The target is Protein K from Pseudomonadota: MKGLKISAFVLIGVALFGCDNSKGKTETESSTSSTPATQASDATAASRPDLSKTQDLIINEAKSQLPKKVDATSTVVDIHKEGDAIIYKYVMDVAKDEMDVDVSKQMTGDALKQLYCLKNNDSLDLFKAAFPAGAVHNYYIGDEIVFSIPLKPADCND

The starting design is a 93-residue minibinder: QEEEEEEEEEEIIEGLRESQDREDLRIFIIQRFFKIFSRYLKIKNKEEAEKLLKFLTRIKKIIEKYGDKEIVSFFAPFFFQLFIAIRKKLKKQ

Modelled complex:
């Protein structure tokens, strides 16, 4: 209901994943893009689970929604992976000399950690399983990073 | 704007009454935090800071009135952080 717009706004990492689950409309989009002939031939004997396909599906779906304004000051403009971590880039519409960076980093980090560490949420559990190295939220003004919030599953045991 | 603040207050009351899932309520509270935080980041003068502080105080009272003990306790650190940050901007203005 009224919280639907707000849910998408706050749950940046989880909402992108969960928003796909709420769509029930028929898809007429057929991908005509051919798979690039990329050879990953050295991974066949590895005993570790192959997360790359799931990670790419999540990231490609999230990227299809970008740029996404998530609040009055912040827009997600890029999502990618580095290893088994998902990396978010936010651009802020705030003047750097008008921002208390330490305060803003602390408040943003505490709120994002609370979201990341929520329990009894199937979408979040799947997200964490897909990105076991965690999630990194990088905040920019213009081309300059102003703070970074790295989150790992171990942070939820504090 | 007072109209936007009244709409937000009504949304908070309705959200606290409707949600039965504790994690959904926690997500809801974090969403309210980010809305107020975005206004905090855009404060340009003392008047805006004073207005936001009054609004934050009304939101605190609403959550205390309509929220259960667990939700009130969950919100308290967010309120405290915002309260301190907004007051710091007041002193600089």
């Amino acid at each position: 209901m009224k919280g639907l717009k707000i849910s998408a706004f706050v749950l940046i990492g989880v909402a992108l994943f969960g928003c796909d689950n709420s769509k029930g409309k028929t898809e007429t989009e057929s991908s005509t893009s051919s798979t690039p002939a990329t050879q990953a031939s050295d991974a066949t004997a590895a005993s570790r689970p192959d997360l790359s396909k799931t990670q790419d599906l999540i990231i490609n779906e999230a990227k299809s929604q970008l740029p996404k304004k998530v609040d009055a000051t912040s827009t997600v403009v890029d999502i990618h992976k580095e290893g088994d971590a998902i990396i978010y880039k936010y651009v802020m519409d705030v003047a750097k000399d008008e921002m208390d960076v330490d305060v803003s980093k602390q408040m943003t980090g505490d709120a994002l950690k609370q979201l990341y560490c929520l329990k009894n949420n199937d979408s979040l559990d799947l997200f964490k399983a897909a990105f076991p190295a965690g999630a990194v939220h990088n905040y920019y003004i213009g081309d300059e990073i102003v703070f970074s919030i790295p989150l790992k599953p171990a942070d939820c045991n504090d | 704007q007072e109209e936007e603040e009244e709409e937000e207050e009504e949304e908070i009351i309705e959200g606290l009454r409707e949600s039965q899932d504790r994690e959904d309520l926690r997500i809801f509270i974090i969403q309210r935090f980010f809305k107020i935080f975005s206004r905090y980041l855009k404060i340009k003068n003392k008047e805006e800071a004073e207005k936001l502080l009054k609004f934050l105080t009304r939101i605190k009272k609403i959550i205390e009135k309509y929220g259960d003990k667990e939700i009130v306790s969950f919100f308290a650190p967010f309120f405290f952080q915002l309260f301190i940050a907004i007051r710091k901007k007041l002193k600089k203005q």

All structures and effects described here are computed predictions, unconfirmed by experiment.

## Mutant 1: F33Y/F74H

The starting design is the first template. Its F33 rests on target M107 and A111, and its F74 on target Q114. After F33Y/F74H, the predicted affinity is lower. H74 hydrogen-bonds to Q114, but binder Y33, Y40 and Q81 all lose their packing on M107, which may outweigh the new bond.

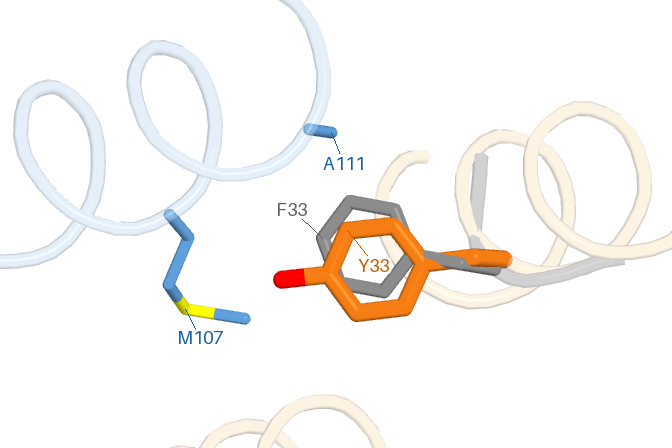
F33Y, with the old side chain in gray, the new in orange, and target M107 and A111 in blue. In every panel, a dashed line is a polar contact in that particular model; the text follows the consensus of the predictions, so the two can differ.

## Mutant 2: R26K/I30L/F34L

Along binder helix 2, R26 touches target L118, I30 meets Q114 and L115, and F34 covers A111 and L112. The forecast for R26K/I30L/F34L: probable severe impairment. The mutant cannot be placed reliably on the target. Each replacement keeps its charge or hydrophobicity, so side-chain shape probably matters here.

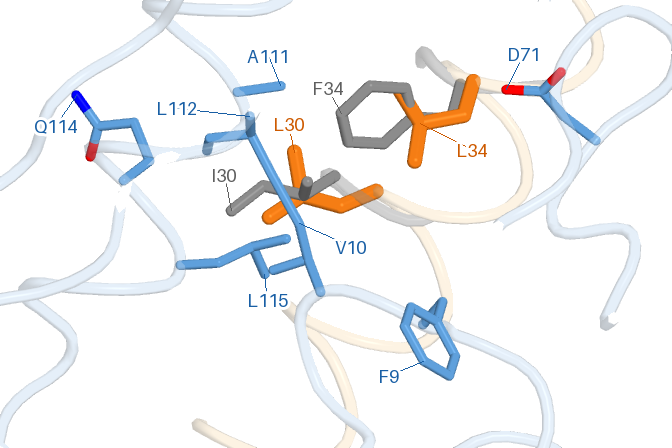
F34L and I30L near target A111, L112, Q114 and L115.

## Mutant 3: D24K/K35G/L41I

Binder L41 nestles among target T73, V94 and M99, while D24 and K35 have no lasting target partner. Against the target, D24K/K35G/L41I is predicted to make a far worse binder. No dependable complex emerges. Glycine may loosen helix 2, or the β-branched isoleucine may fit poorly in leucine's place.

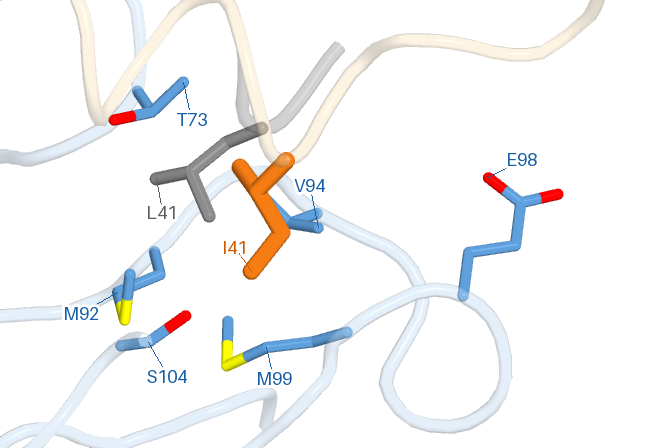
L41I laid onto the template's pose, beside target T73, V94 and M99.

## Mutant 4: I30L/S38A

Binder I30 lies against target Q114 and L115, and S38 hydrogen-bonds to target D71. The computed binding call for I30L/S38A is a large loss. The binding mode becomes uncertain, so contacts cannot distinguish the cost of altered branching from that of a missing hydroxyl.

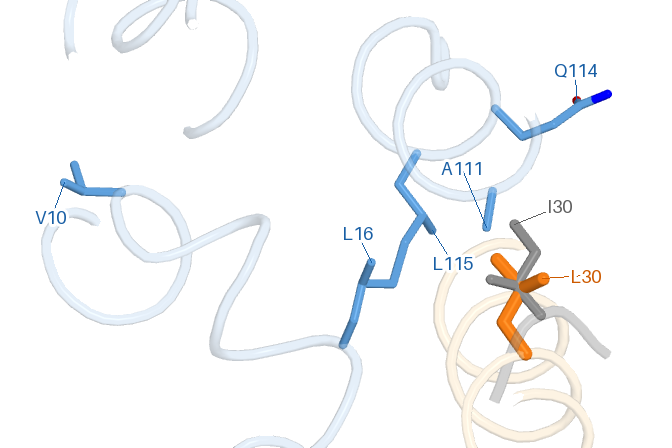
I30L with target A111, Q114 and L115.

## Mutant 5: E23P/Q31R/Q81R

Binder E23 grazes target L118 and K119. Q31 hydrogen-bonds to the target's I6 backbone and touches V10, while Q81, on helix 4, touches target M107 and hydrogen-bonds to D110. After E23P/Q31R/Q81R, the expected affinity is far lower. The binder finds no well-defined position. Proline may disturb the helix, or the long arginines may not fit.

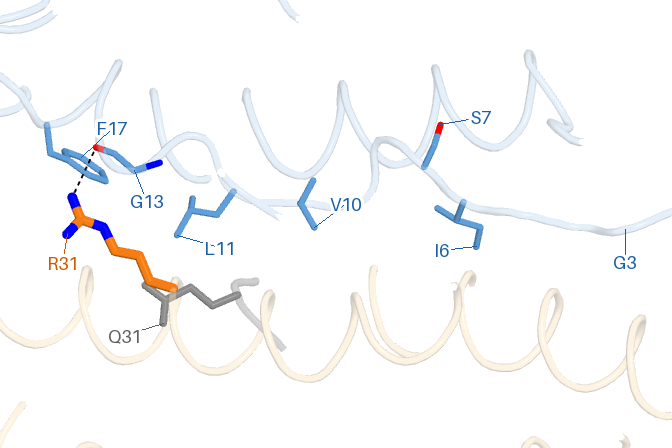
Q31R beside target I6 and V10.

## Mutant 6: I27E/F34L

Binder I27 leans on target L118, and F34 on A111 and L112. The prediction for I27E/F34L: probable heavy impairment. The binder shifts, leaving E27 against target L115 and L118, and L34 on A111 alone. Binder S38 also loses its bond to target D71. A carboxylate among leucines and reduced hydrophobic cover are both plausible penalties.

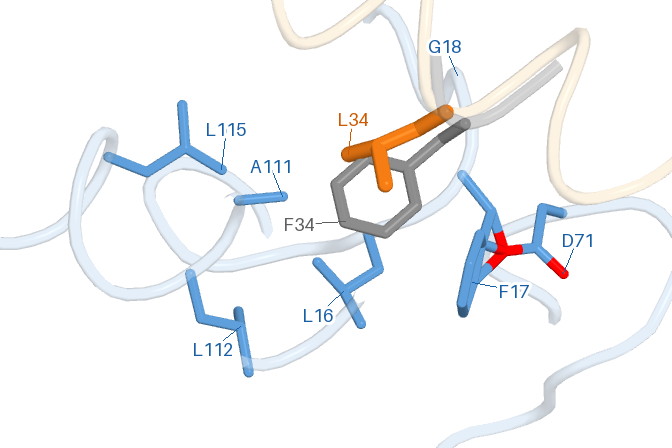
F34L near target A111, L112 and L115.

## Mutant 7: Q31I/F37H

Binder Q31 engages the target's I6 backbone and V10, and F37 lies on target S104 and M107. Against the target, Q31I/F37H makes for a better predicted binder, which becomes the template. I31 now touches target A8, while H37 keeps M107 and hydrogen-bonds to S104. Binder F34 and S38 gain packing on target T108 and T73, respectively. Histidine may suit this partly polar spot by combining a flat ring with hydrogen bonding, although neither replacement is tested alone.

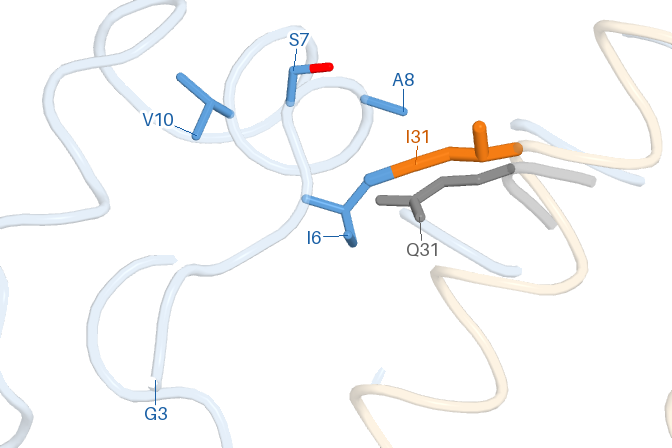
Q31I with target I6, A8 and V10.

## Mutant 8: R26E/F34A/A85W

In the new template, R26 contacts target L118, F34 spans T108, A111 and L112, and A85 sits against M107. The modelled binding call for R26E/F34A/A85W is a large loss. No trustworthy arrangement is found. Charge reversal, removal of the aromatic ring and crowding by tryptophan could each contribute.

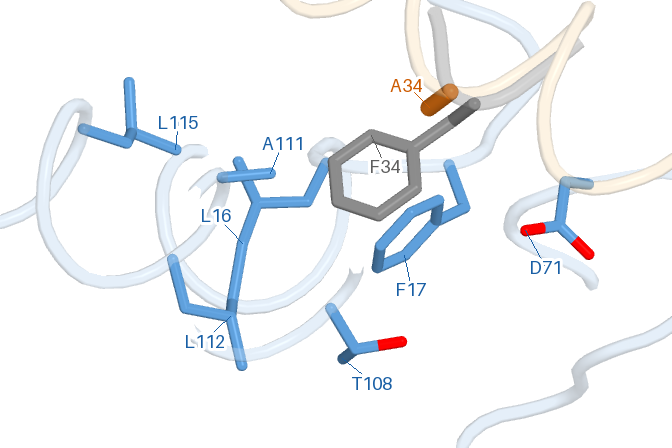
F34A opposite target T108, A111 and L112.

## Mutant 9: R26K/F74K/F78S

Binder R26 touches target L118. On helix 4, F74 and F78 both meet target Q114, and F78 also reaches A111. After R26K/F74K/F78S, the computed affinity is lower. K26 retains L118 as the binder moves, but K74 only brushes Q114, and S78 scarcely reaches target M107 and D110. Lost aromatic packing is a likely cause.

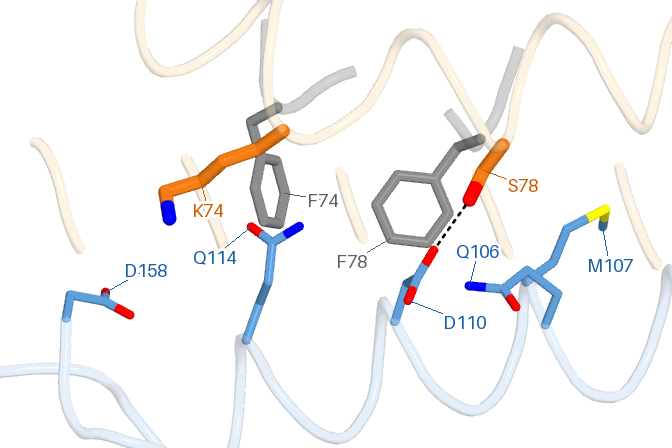
F78S and F74K near target M107, D110 and Q114, with the template laid onto the new pose.

## Mutant 10: R26K/H37Q

Binder R26 rests on target L118, while H37 hydrogen-bonds to S104 and touches M107. The outlook for R26K/H37Q: probable impairment of predicted binding. Both packing contacts persist, but Q37 bonds to target T108 instead of S104. The histidine ring or its bonding partner may matter, though lysine could share the cost.

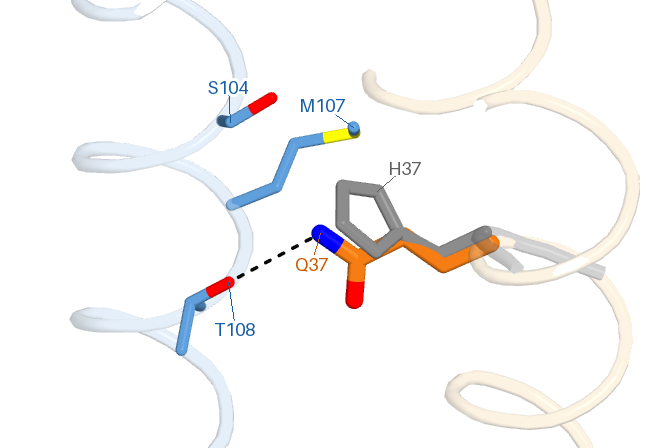
H37Q among target S104, M107 and T108.

## Mutant 11: Q81N/A85D

Binder Q81 and A85 both adjoin target M107, and Q81 hydrogen-bonds to D110. Against the target, Q81N/A85D is expected to make a much worse binder. Its placement is unresolved. Asparagine may be too short for the bond, and aspartate would bring negative charge to a methionine in an already acidic neighborhood.

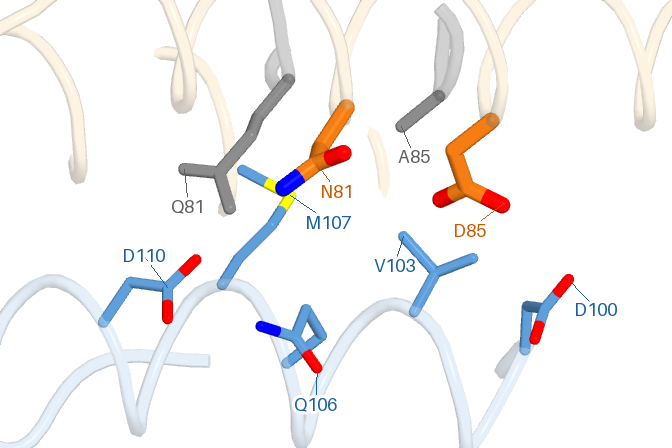
Q81N and A85D near target D100, M107 and D110.

## Mutant 12: E23S/S38A/K42L

Template E23 touches target L118. S38 hydrogen-bonds to target D71 and T73 and lies against A72 and T73. K42 touches T73 and holds target D93 through a salt bridge and a backbone hydrogen bond. The predicted binding call for E23S/S38A/K42L is a gain, and this mutant becomes the template.

S23 hydrogen-bonds to target N121, A38 fits against D71, A72 and T73, and L42 keeps T73. Binder I27 also reaches target L115. The new bond and nonpolar packing apparently outweigh the polar contacts surrendered, perhaps because water competes well for those. The tolerance of S38A here points suspicion at I30L in mutant 4.

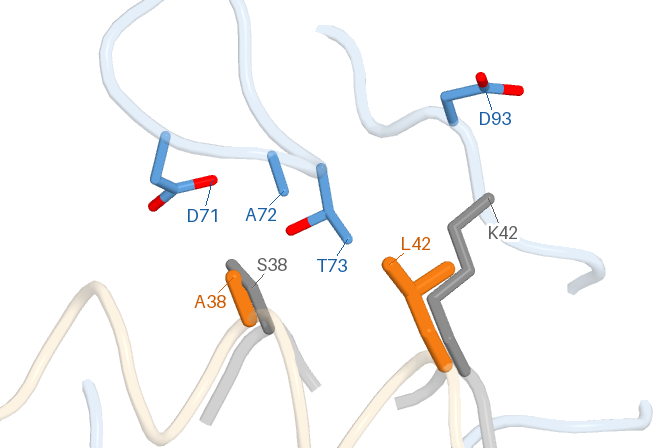
S38A and K42L with target D71, A72, T73 and D93.

## Mutant 13: R26S/L82E

Template R26 lies on target L118, and L82 on M107. After R26S/L82E, the modelled affinity is much lower. Both new residues keep those partners, but binder Q81 loses its hydrogen bond to target D110, and K88 its salt bridge to target D100. A charge beside M107 may unsettle helix 4, and serine offers L118 less surface.

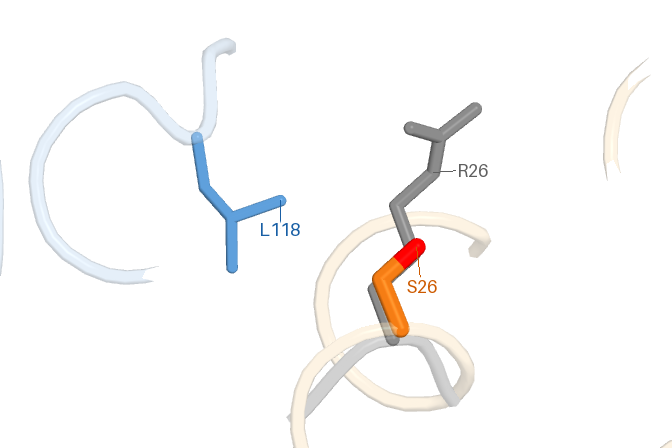
R26S beside target L118.

## Mutant 14: I31E/A38Y

Binder I31 contacts target A8, and A38 sits close against D71, A72 and T73. The forecast for I31E/A38Y: probable major impairment. No reliable docking geometry results. Tyrosine is plausibly too large for a site that accepts serine and alanine, and glutamate is a poor partner for the methyl group of A8.

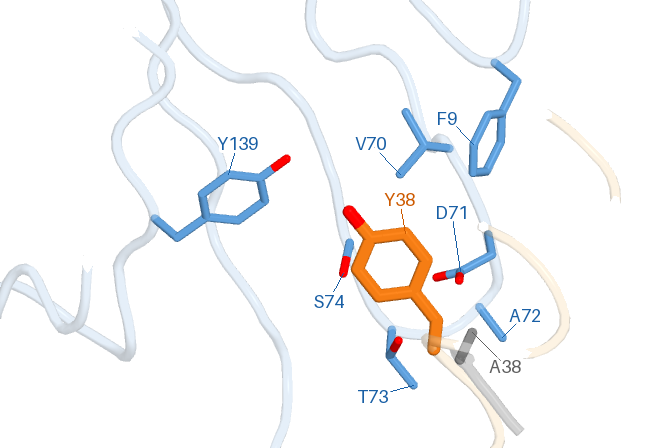
A38Y near target D71, A72 and T73.

## Mutant 15: I30S/F33N

Binder I30 covers target Q114 and L115, and F33 covers M107 and A111. Against the target, I30S/F33N makes for a far worse predicted binder. In a displaced pose, S30 touches A111 and Q114, and N33 keeps only M107. Binder S23 parts from target N121, and A38 from D71 and A72. Small polar residues probably cannot seat helix 2 as the larger hydrophobic pair does.

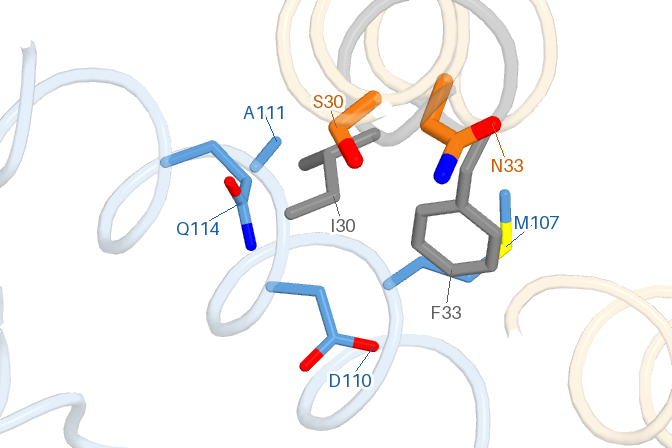
I30S and F33N near target M107, A111 and Q114, with the template laid onto the new pose.

## Mutant 16: I31L/L42Q/K89D

Binder I31 meets target A8, L42 meets T73, and K89 only skims E98. The computed binding call for I31L/L42Q/K89D is a large loss. The binder adopts a different pose, with L31 against target I58, L126 and F127, and neither Q42 nor D89 in sustained contact. The contacts do not reveal which replacement drives the move.

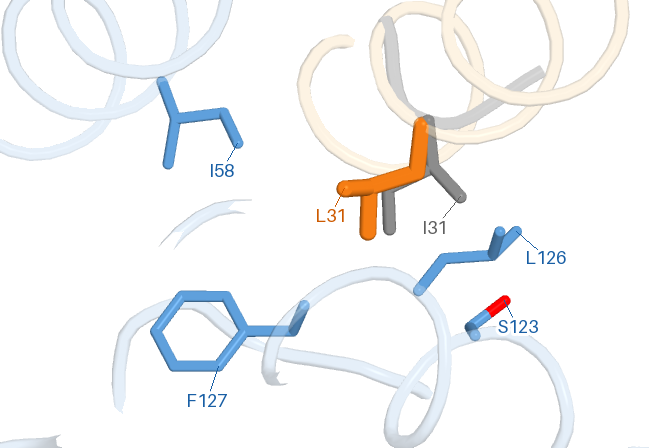
I31L near target I58, L126 and F127, with the template laid onto the new pose.

## What the predictions favor

The best design is mutant 12, which carries E23S/Q31I/F37H/S38A/K42L relative to the start: QEEEEEEEEEEIIEGLRESQDRSDLRIFIIIRFFKIHARYLLIKNKEEAEKLLKFLTRIKKIIEKYGDKEIVSFFAPFFFQLFIAIRKKLKKQ

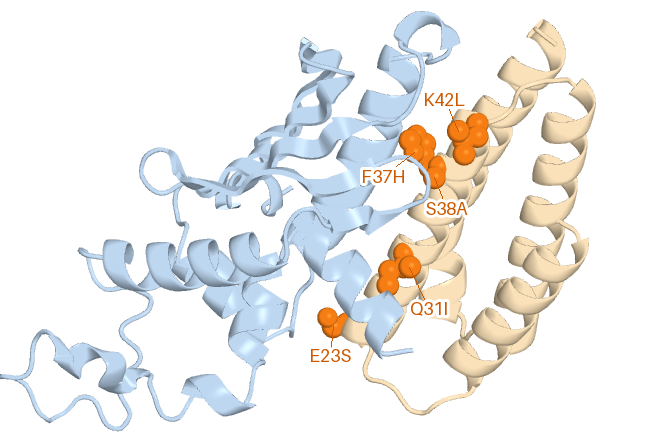
The final complex, with the target pale blue, the binder pale orange and the replaced side chains as orange spheres.

The predictions favor a hydrophobic binder face along the target helix bearing M107, A111 and L115. Binder helix 2 supplies I27, I30, F33 and F34, supported by F74, F78, L82 and a small A85 on helix 4. Beyond this core, the preferred binder has isoleucine at 31, a small residue at 38, and leucines at 41 and 42 against target T73. Its polar groups have specific target partners: S23 with N121, H37 with S104, Q81 with D110 and K88 with D100. Binder R26 stays against target L118.

The same predictions argue against putting carboxylates on nonpolar contacts, shrinking the phenylalanines, or adding bulk at binder positions 38 and 85. Even exchanges between leucine and isoleucine deserve caution. Because every mutant combines replacements, these preferences for single positions remain inferences.